# Side-chain edits in a minibinder against a MarR-type protein

The starting design is a 63-residue minibinder that rests its first and third helices against an HTH marR-type domain-containing protein from Actinomycetota.

Target: MTEDELVAGWRDLLSRYHHTWCALDKALRDGHELGASEFEVLDHLAESPCDKPALRMQELGASVHLSQSALSRVVARMEAEGLVSRAMCATDRRGIYVELTEDGRKRHAEAIATHRSVLAAKLA

Starting binder: GDELGDIIFDLAWEILIRIVESDLSEEKVEIGKEVFQEYLEILKEYFPDDYKIMKSYYDQFLN

Folding the sequences together gives this model.
Amino acid sequence: MTEDELVAGWRDLLSRYHHTWCALDKALRDGHELGASEFEVLDHLAESPCDKPALRMQELGASVHLSQSALSRVVARMEAEGLVSRAMCATDRRGIYVELTEDGRKRHAEAIATHRSVLAAKLA
Amino acid sequence: GDELGDIIFDLAWEILIRIVESDLSEEKVEIGKEVFQEYLEILKEYFPDDYKIMKSYYDQFLN
Repeated sequence: MTEDELVAGWRDLLSRYHHTWCALDKALRDGHELGASEFEVLDHLAESPCDKPALRMQELGASVHLSQSALSRVVARMEAEGLVSRAMCATDRRGIYVELTEDGRKRHAEAIATHRSVLAAKLA
Repeated sequence: GDELGDIIFDLAWEILIRIVESDLSEEKVEIGKEVFQEYLEILKEYFPDDYKIMKSYYDQFLN
């Protein structure tokens, strides 16, 4: 593979990512009043073990590919919307943890089909 | 965003996380809270949306 082909392939990947992300963001905002990043937070929290769907901010940021400061803004907005709650844990790994609320779980359940449908349309 | 607002927010966040996640002496915690409050005042005056976010973290985890 030539250097030019490698760069062209990289740019195609970036374009498909950008267009898919924008389509997700639009569909989720239009149908469910969620941003794409907000849905990613919900989706990752819902995947946590059933006995404790709480993630430490550092782990959550790595999973959704946001800096800690960007994530802190998303989480604060989601808490104000009643979708998540923040808590401090001092007995396991110390830190700020994020947990789904009942409303967050419901919003995720309502939105997941929209999310997966857009992925299938853009990436399949 | 505003580059200066983002910088002030990031500095405040780093102080908050250090206090929450580390075993700092009581003296260092108090110094950290003092500096944090100075950043909050800047956010309050010039970057009110960021202030509301950071104030909510302060009230829950540092206050």

All structures and binding effects here come from computation, not measurement.

On binder helix 1, Phe9 lies against target Ser69 and Arg73, Asp10 hydrogen-bonds to Ser69, and Trp13 covers target Met57, Gln68 and Ser72. On helix 3, Tyr57, Gln60 and Phe61 gather around a target strand that includes Arg86. Salt bridges link binder Asp6 and Asp50 to target Arg73, Glu21 to target Arg56, and Asp23 to target Arg94.

Each variant is compared with its parent, the best design up to that point.

## Asp23→Glu and Phe61→Tyr

Our model suggests that Asp23→Glu with Phe61→Tyr hinders recognition of the target. The longer acid in the binder's loop loses the salt bridge to target Arg94, and neighboring Ser22 loses its backbone hydrogen bond there. On helix 3, Tyr61 gains a hydrogen bond to the backbone of target Ala87 but leaves Arg86. Either edit could be responsible, and both are dropped.

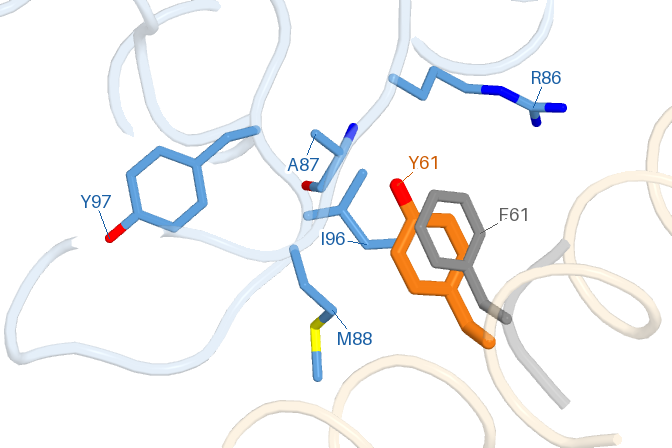
Phe61→Tyr beside target Arg86, Ala87, Met88 and Ile96, with the old side chain gray, the new one orange and target residues blue. Each close-up shows one of several predicted models, with close polar atoms joined by dashes; the text goes by what most predictions agree on, which may be fewer bonds.

## Ile17→Asn

Predicted binding verdict for Ile17→Asn in the binder: steady. Ile17, on helix 1, only grazes target Ile96, and asparagine makes no lasting contact. A side chain this marginal probably has little to lose by turning polar. The parent stays.

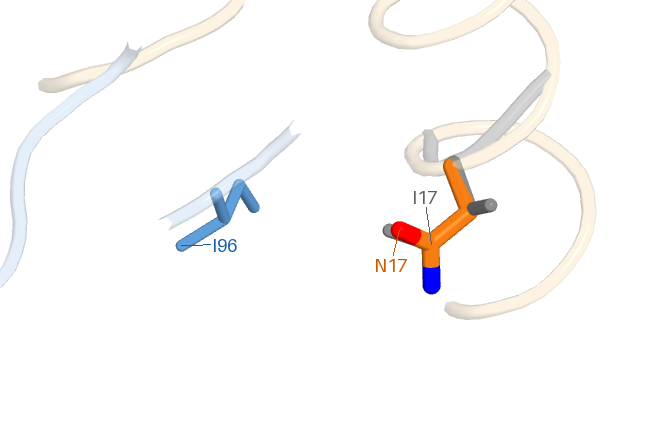
Ile17→Asn near target Ile96.

## Glu21→Ile and Phe61→Tyr

With Glu21→Ile and Phe61→Tyr, the predicted association seems to deteriorate sharply. Isoleucine at the end of helix 1 cannot replace glutamate's salt bridge to target Arg56, and merely brushes Gln58, Arg94 and Gly95. Tyr61 again bonds to the target backbone but no longer packs on Arg86 or Ala87. The missing charge pair plausibly adds to the cost. Neither edit is kept.

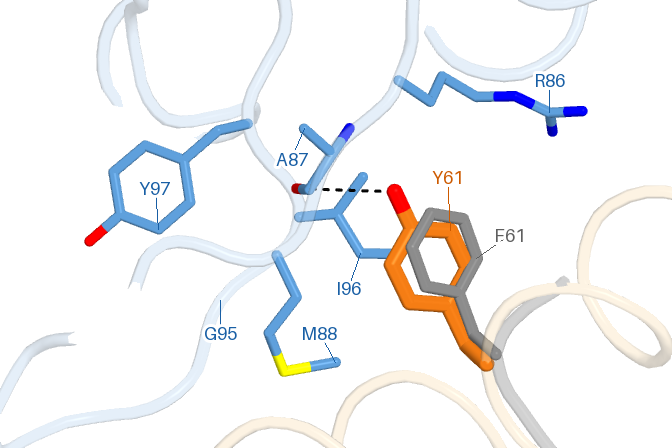
Phe61→Tyr among target Arg86, Ala87, Met88 and Ile96.

## Leu16→Phe and Tyr57→Leu

The pair Leu16→Phe and Tyr57→Leu is worth a look, because it greatly impairs predicted binding. In the parent, Leu16 just reaches target Ile96, while Tyr57 hydrogen-bonds to the backbone of target Ser72 and packs against Ser72, Ala76, Arg86 and Ile96. The variant cannot be placed reliably, so its contacts are unknown. Losing that central ring is a reasonable suspect, and the parent stands.

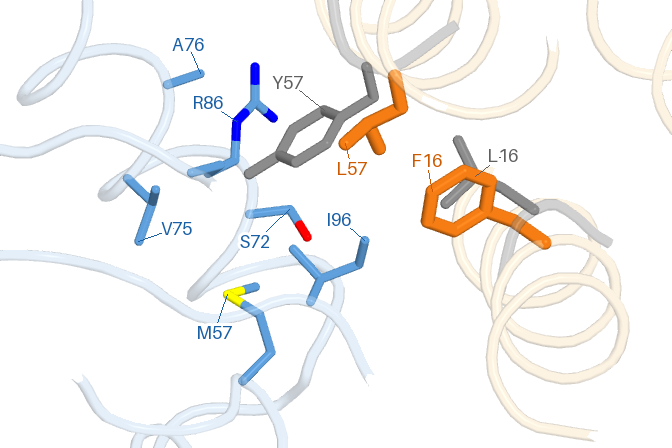
Tyr57→Leu and Leu16→Phe with target Ser72, Ala76, Arg86 and Ile96.

## Glu21→Tyr

Our model suggests that Glu21→Tyr alone hinders recognition. The new residue packs against target Gln58 and Gly95 and forms hydrogen bonds with Arg94 and the backbone of Ile96. However, the salt bridge to target Arg56 goes, as does some packing by binder Val20 and Tyr57. New contacts apparently do not repay these losses, so glutamate stays.

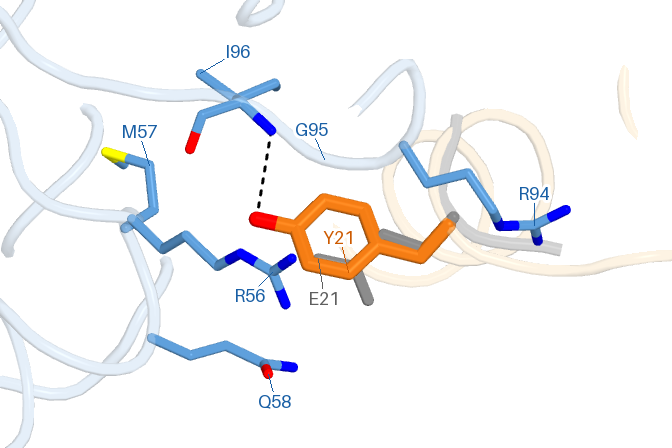
Glu21→Tyr beside target Arg56, Gln58, Arg94, Gly95 and Ile96.

## Asp6→Glu and Ile53→Met

Predicted binding verdict for Asp6→Glu with Ile53→Met: worsened. Met53 on helix 3 covers target Arg73 and Ala76 just as isoleucine did. Glu6 keeps its charge but loses the salt bridge to Arg73, which binder Asp10 picks up, and Ser22 lets go of target Arg94. Reach may matter as well as charge at position 6, though the edits are not separated. Both are discarded.

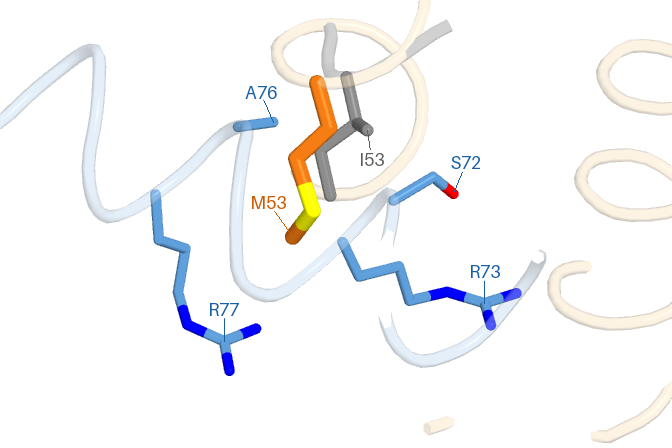
Ile53→Met against target Arg73 and Ala76.

## Glu21→Tyr, Gln60→Asp and Phe61→Tyr

With Glu21→Tyr, Gln60→Asp and Phe61→Tyr, the modelled association deteriorates severely, and no trustworthy bound structure emerges. The edits remove the acid facing target Arg56, shorten the residue that hydrogen-bonds to target Arg86, and add a hydroxyl to the ring lying on that strand. Disturbing both sites may be too much. None is carried forward.

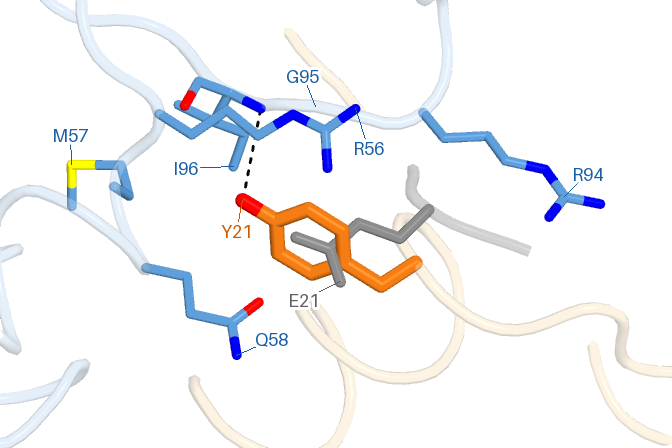
Glu21→Tyr near target Arg56, Gln58 and Arg94.

## Gly5→Ala, Phe9→Met and Ser22→Thr

The combination Gly5→Ala, Phe9→Met and Ser22→Thr deserves a look, because it improves predicted binding. Ala5 makes light contact with target Arg73, Met9 takes over the ring's packing on Ser69 and Arg73, and Thr22 loses serine's backbone bond to target Arg94. Elsewhere, binder Asp10 gains a bond to the Ser69 backbone, Trp13 bonds to target Gln68 and Leu16 settles against target Ile96, while Trp13 and Tyr57 leave target Ser72.

Alanine favors helices more than glycine does, and flexible methionine may let helix 1 seat better, but no single edit can be credited. This variant becomes the parent.

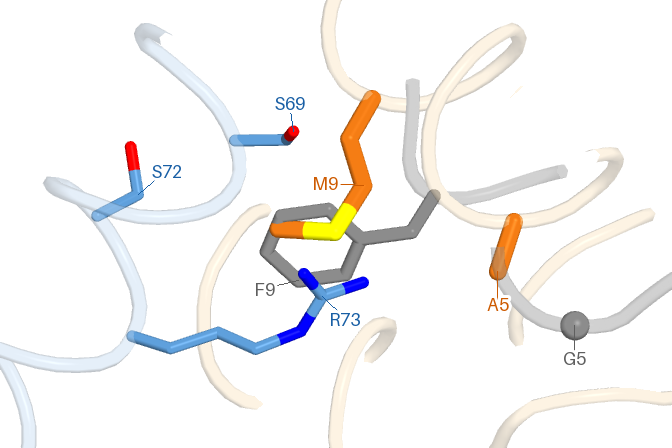
Phe9→Met and Gly5→Ala beside target Ser69, Ser72 and Arg73.

## Trp13→Phe

Our model suggests that Trp13→Phe enhances recognition. In the middle of helix 1, tryptophan packs against target Met57, Gln68 and Ile96 and hydrogen-bonds to Gln68. Phenylalanine gives up that bond and Ile96, keeps Met57 and Gln68, and reaches Ser72. The smaller ring probably fits this patch better, and fit can outweigh a hydrogen bond. Phe13 joins the parent.

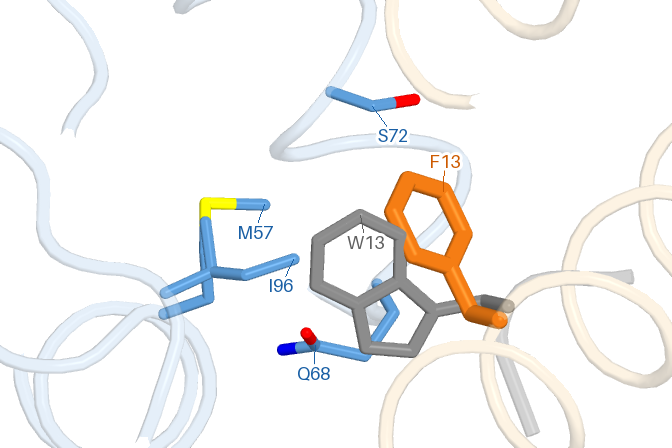
Trp13→Phe among target Met57, Gln68, Ser72 and Ile96.

## Tyr57→Gln

Predicted binding verdict for Tyr57→Gln: much worsened. Glutamine still lies against target Arg86 but loses Ile96. Binder Ser56 and Gln60 each lose a hydrogen bond to Arg86, and Phe13 leaves target Ser72. The ring seems both to fill space and to support its neighbors' contacts, which would also fit the earlier leucine variant. Tyrosine is retained.

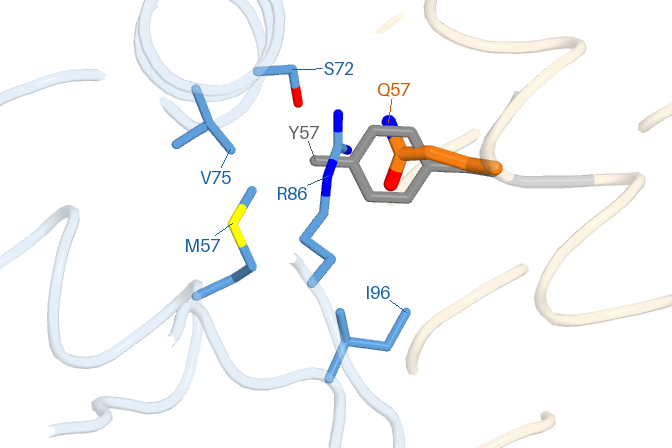
Tyr57→Gln with target Met57, Ser72, Arg86 and Ile96.

## Gln60→Tyr and Phe61→Trp

With Gln60→Tyr and Phe61→Trp, the computed association seems to weaken. Tyr60 trades glutamine's hydrogen bonds to target Arg86 for packing on Arg86 and Met88. Trp61, although larger than phenylalanine, loses target Ala87 and Met88, and binder Val20 also leaves Met88. Two bulky rings may crowd this strand. The parent is unchanged.

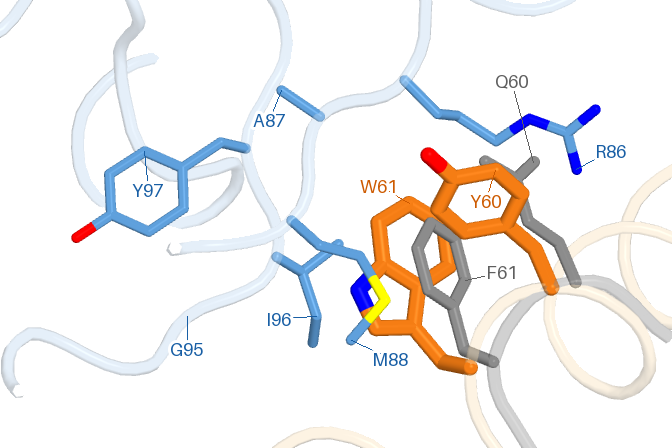
Phe61→Trp and Gln60→Tyr along target Arg86, Ala87, Met88 and Ile96.

## Asp10→Gln

Asp10→Gln is worth a look, because it strongly impairs predicted binding. Aspartate hydrogen-bonds to both the side chain and backbone of target Ser69, near the start of a target helix, where a short carboxylate is well suited to accept bonds. Longer, neutral glutamine hardly reaches Ser69, and binder Met9 loses its packing there too. Asp10 looks like an anchor, and it stays.

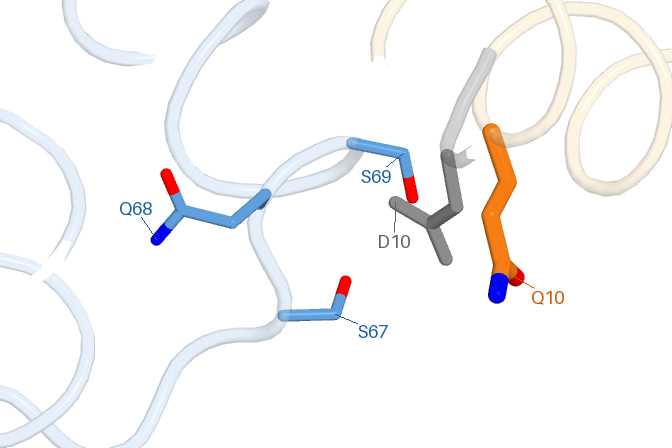
Asp10→Gln beside target Ser67, Gln68 and Ser69.

## Met9→Tyr, Asp10→Asn and Asp23→Glu

Our model suggests that Met9→Tyr, Asp10→Asn and Asp23→Glu together hinder recognition. Tyr9 adds packing on target Arg73 and a hydrogen bond to Ser72. Asn10 keeps the bond to the side chain of target Ser69 but not its backbone, and Glu23 again fails to form the Arg94 salt bridge. Binder Leu16 and Val20 also leave target Ile96. The losses presumably outweigh the gains, and all three edits are dropped.

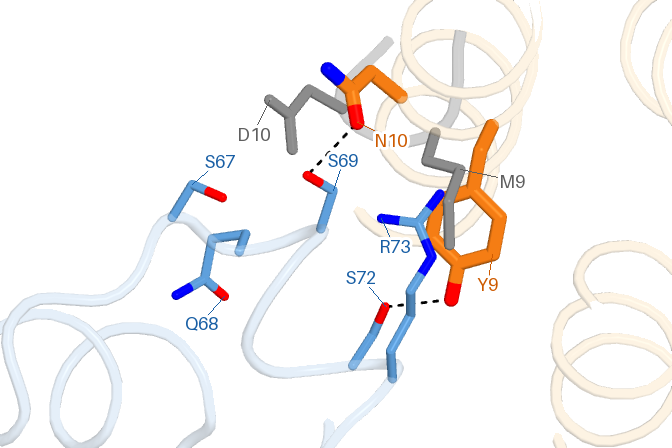
Met9→Tyr and Asp10→Asn near target Ser69, Ser72 and Arg73.

## Asp6→Ser, Glu21→Lys and Gln60→Thr

Predicted binding verdict for Asp6→Ser, Glu21→Lys and Gln60→Thr: greatly worsened. The model finds no dependable arrangement for the complex. In the parent, these positions engage target Arg73, Arg56 and Arg86, respectively. Two acids are now gone, and lysine would bring positive charge toward Arg56, so electrostatics is a likely cause. The variant is set aside.

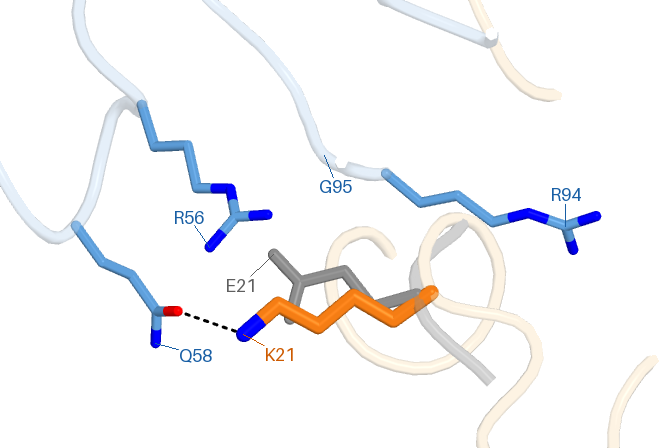
Glu21→Lys near target Arg56, Gln58 and Arg94.

## Ile53→Phe and Phe61→Tyr

With Ile53→Phe and Phe61→Tyr, the predicted association deteriorates steeply, leaving the binder's position uncertain. Ile53 normally fits against target Ser72, Arg73 and Ala76, where a rigid ring may be too bulky. Tyr61 has now appeared in several poorer variants, but always with other edits, so its own cost is unknown. Neither edit is kept.

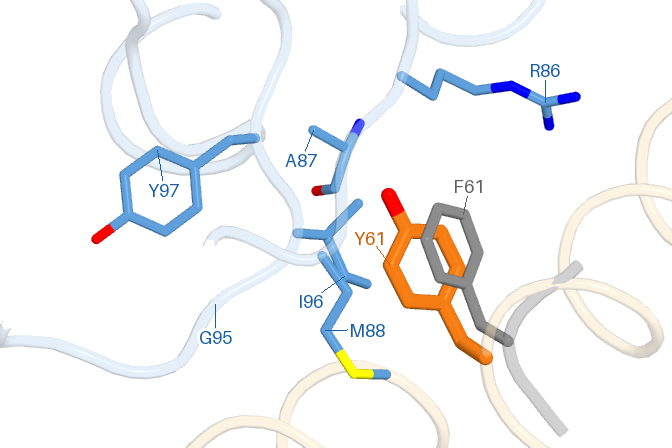
Phe61→Tyr with target Arg86, Ala87, Met88 and Ile96.

## Asp6→His

Asp6→His merits a look, because it severely impairs predicted binding. Histidine still hydrogen-bonds to target Arg73, but the salt bridge is gone. Farther away, binder Ile17 leaves target Gln58 and Tyr57 leaves target Ile96. Read alongside the glutamate and serine variants, this suggests that position 6 needs a negative charge on a short side chain. Aspartate remains.

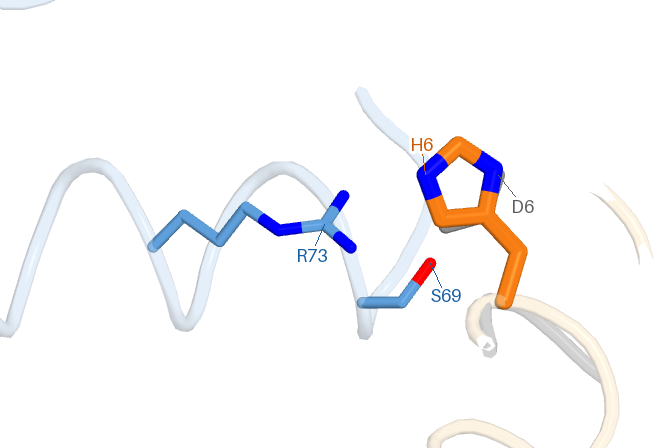
Asp6→His beside target Ser69 and Arg73.

## Ile17→Asn and Gln60→Met

Our model suggests that Ile17→Asn with Gln60→Met enhances recognition. Met60 replaces glutamine's hydrogen bonds to target Arg86 with packing, as arginine's long carbon chain allows. Asn17 only skims target Gln58, where isoleucine packed, and binder Glu21 now hydrogen-bonds to Gln58. Binder Tyr57 gains contact with target Met57, while Val20 leaves target Ile96.

Ile17→Asn alone made little difference earlier, which hints at methionine as the cause, but that comparison used a different parent. Both edits enter the new parent.

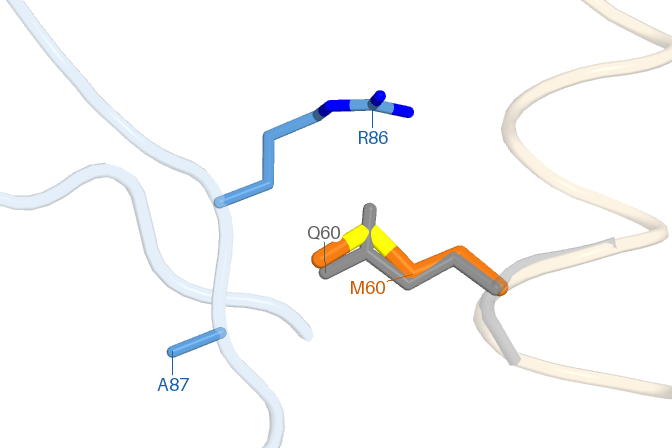
Gln60→Met against target Arg86 and Ala87.

## Ala5→Asp and Ser56→Asp

Predicted binding verdict for Ala5→Asp with Ser56→Asp: worsened. Asp5 forms a salt bridge with target Arg73, and Asp56 turns serine's hydrogen bond with target Arg86 into another. Yet Asp56 also sits close to target Glu79, and binder Glu21 loses its bond to Gln58. Repulsion may offset the new pairs, and Arg73 already has acidic partners. Both edits are left out.

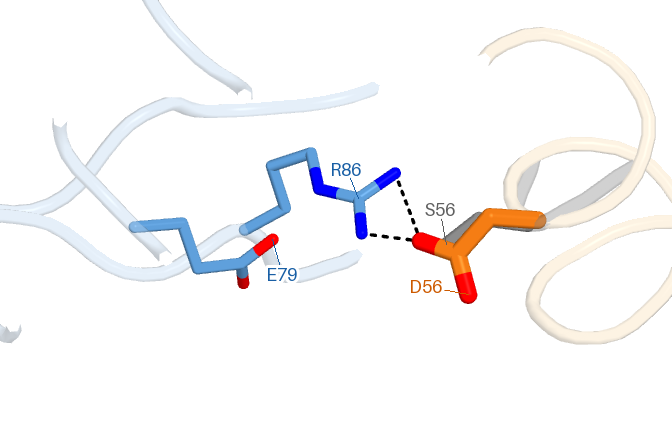
Ser56→Asp near target Glu79 and Arg86.

## Ala5→Met, Met9→Glu and Leu16→Trp

With Ala5→Met, Met9→Glu and Leu16→Trp, the modelled association deteriorates markedly, and no convincing complex forms. The edits enlarge the residue beside target Arg73, put a charge where methionine lay on target Ser69, and bring a large ring toward target Ile96. Crowding or a buried charge could be responsible, but there are no reliable contacts to decide. The parent stands.

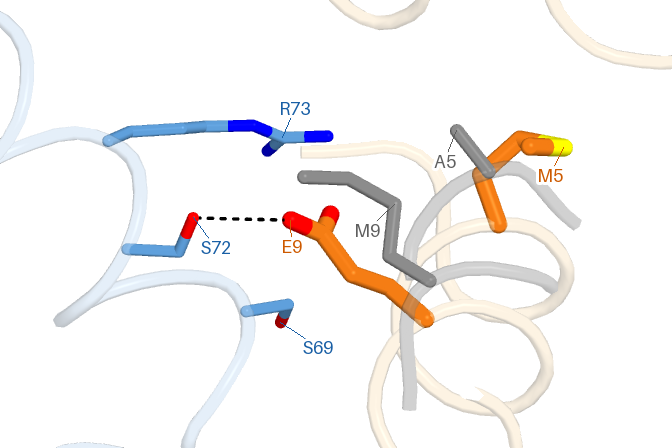
Met9→Glu and Ala5→Met near target Ser69, Ser72 and Arg73.

## The final design

The best design overall carries Gly5→Ala, Phe9→Met, Trp13→Phe, Ile17→Asn, Ser22→Thr and Gln60→Met. It is predicted to bind far better than the starting design, with a confidently modelled interface.

Final binder: GDELADIIMDLAFEILNRIVETDLSEEKVEIGKEVFQEYLEILKEYFPDDYKIMKSYYDMFLN

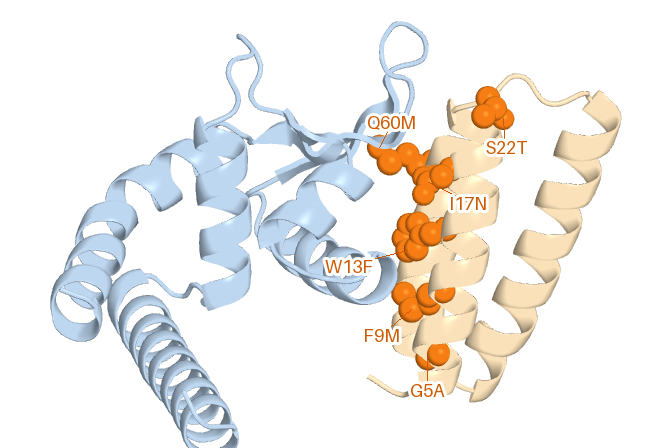
The final complex, with the target pale blue, the binder pale orange and the side chains that differ from the start as orange spheres.

## What this target wants from a binder

The predictions favor precisely placed acids. Binder Asp6 pairs with target Arg73, and Asp10 holds target Ser69 by both side chain and backbone. Glu21 pairs with target Arg56, and Asp23 with target Arg94. Single edits support the choices at 6, 10 and 21, while the evidence at 23 comes from combinations. Asp50 also pairs with Arg73 but is never varied.

Among these anchors, the predictions favor well-fitted packing. Binder Phe13 suits the patch of target Met57, Gln68 and Ser72 better than tryptophan does, and Tyr57 spans target Met57, Ser72, Arg86 and Ile96. With less direct evidence, they favor Phe61 on the target strands, aliphatic side chains at 16, 20 and 53, and flexible methionines at 9 and 60, against target Ser69 and Arg86. Position 17 tolerates a polar residue.

The predictions argue against neutralizing, reversing or lengthening the anchoring acids, and against removing the ring at 57. More tentatively, they disfavor added bulk at 16, 53 and 61, and an acid at 56 near target Glu79. An extra hydrogen bond or salt bridge does not by itself make a better predicted binder.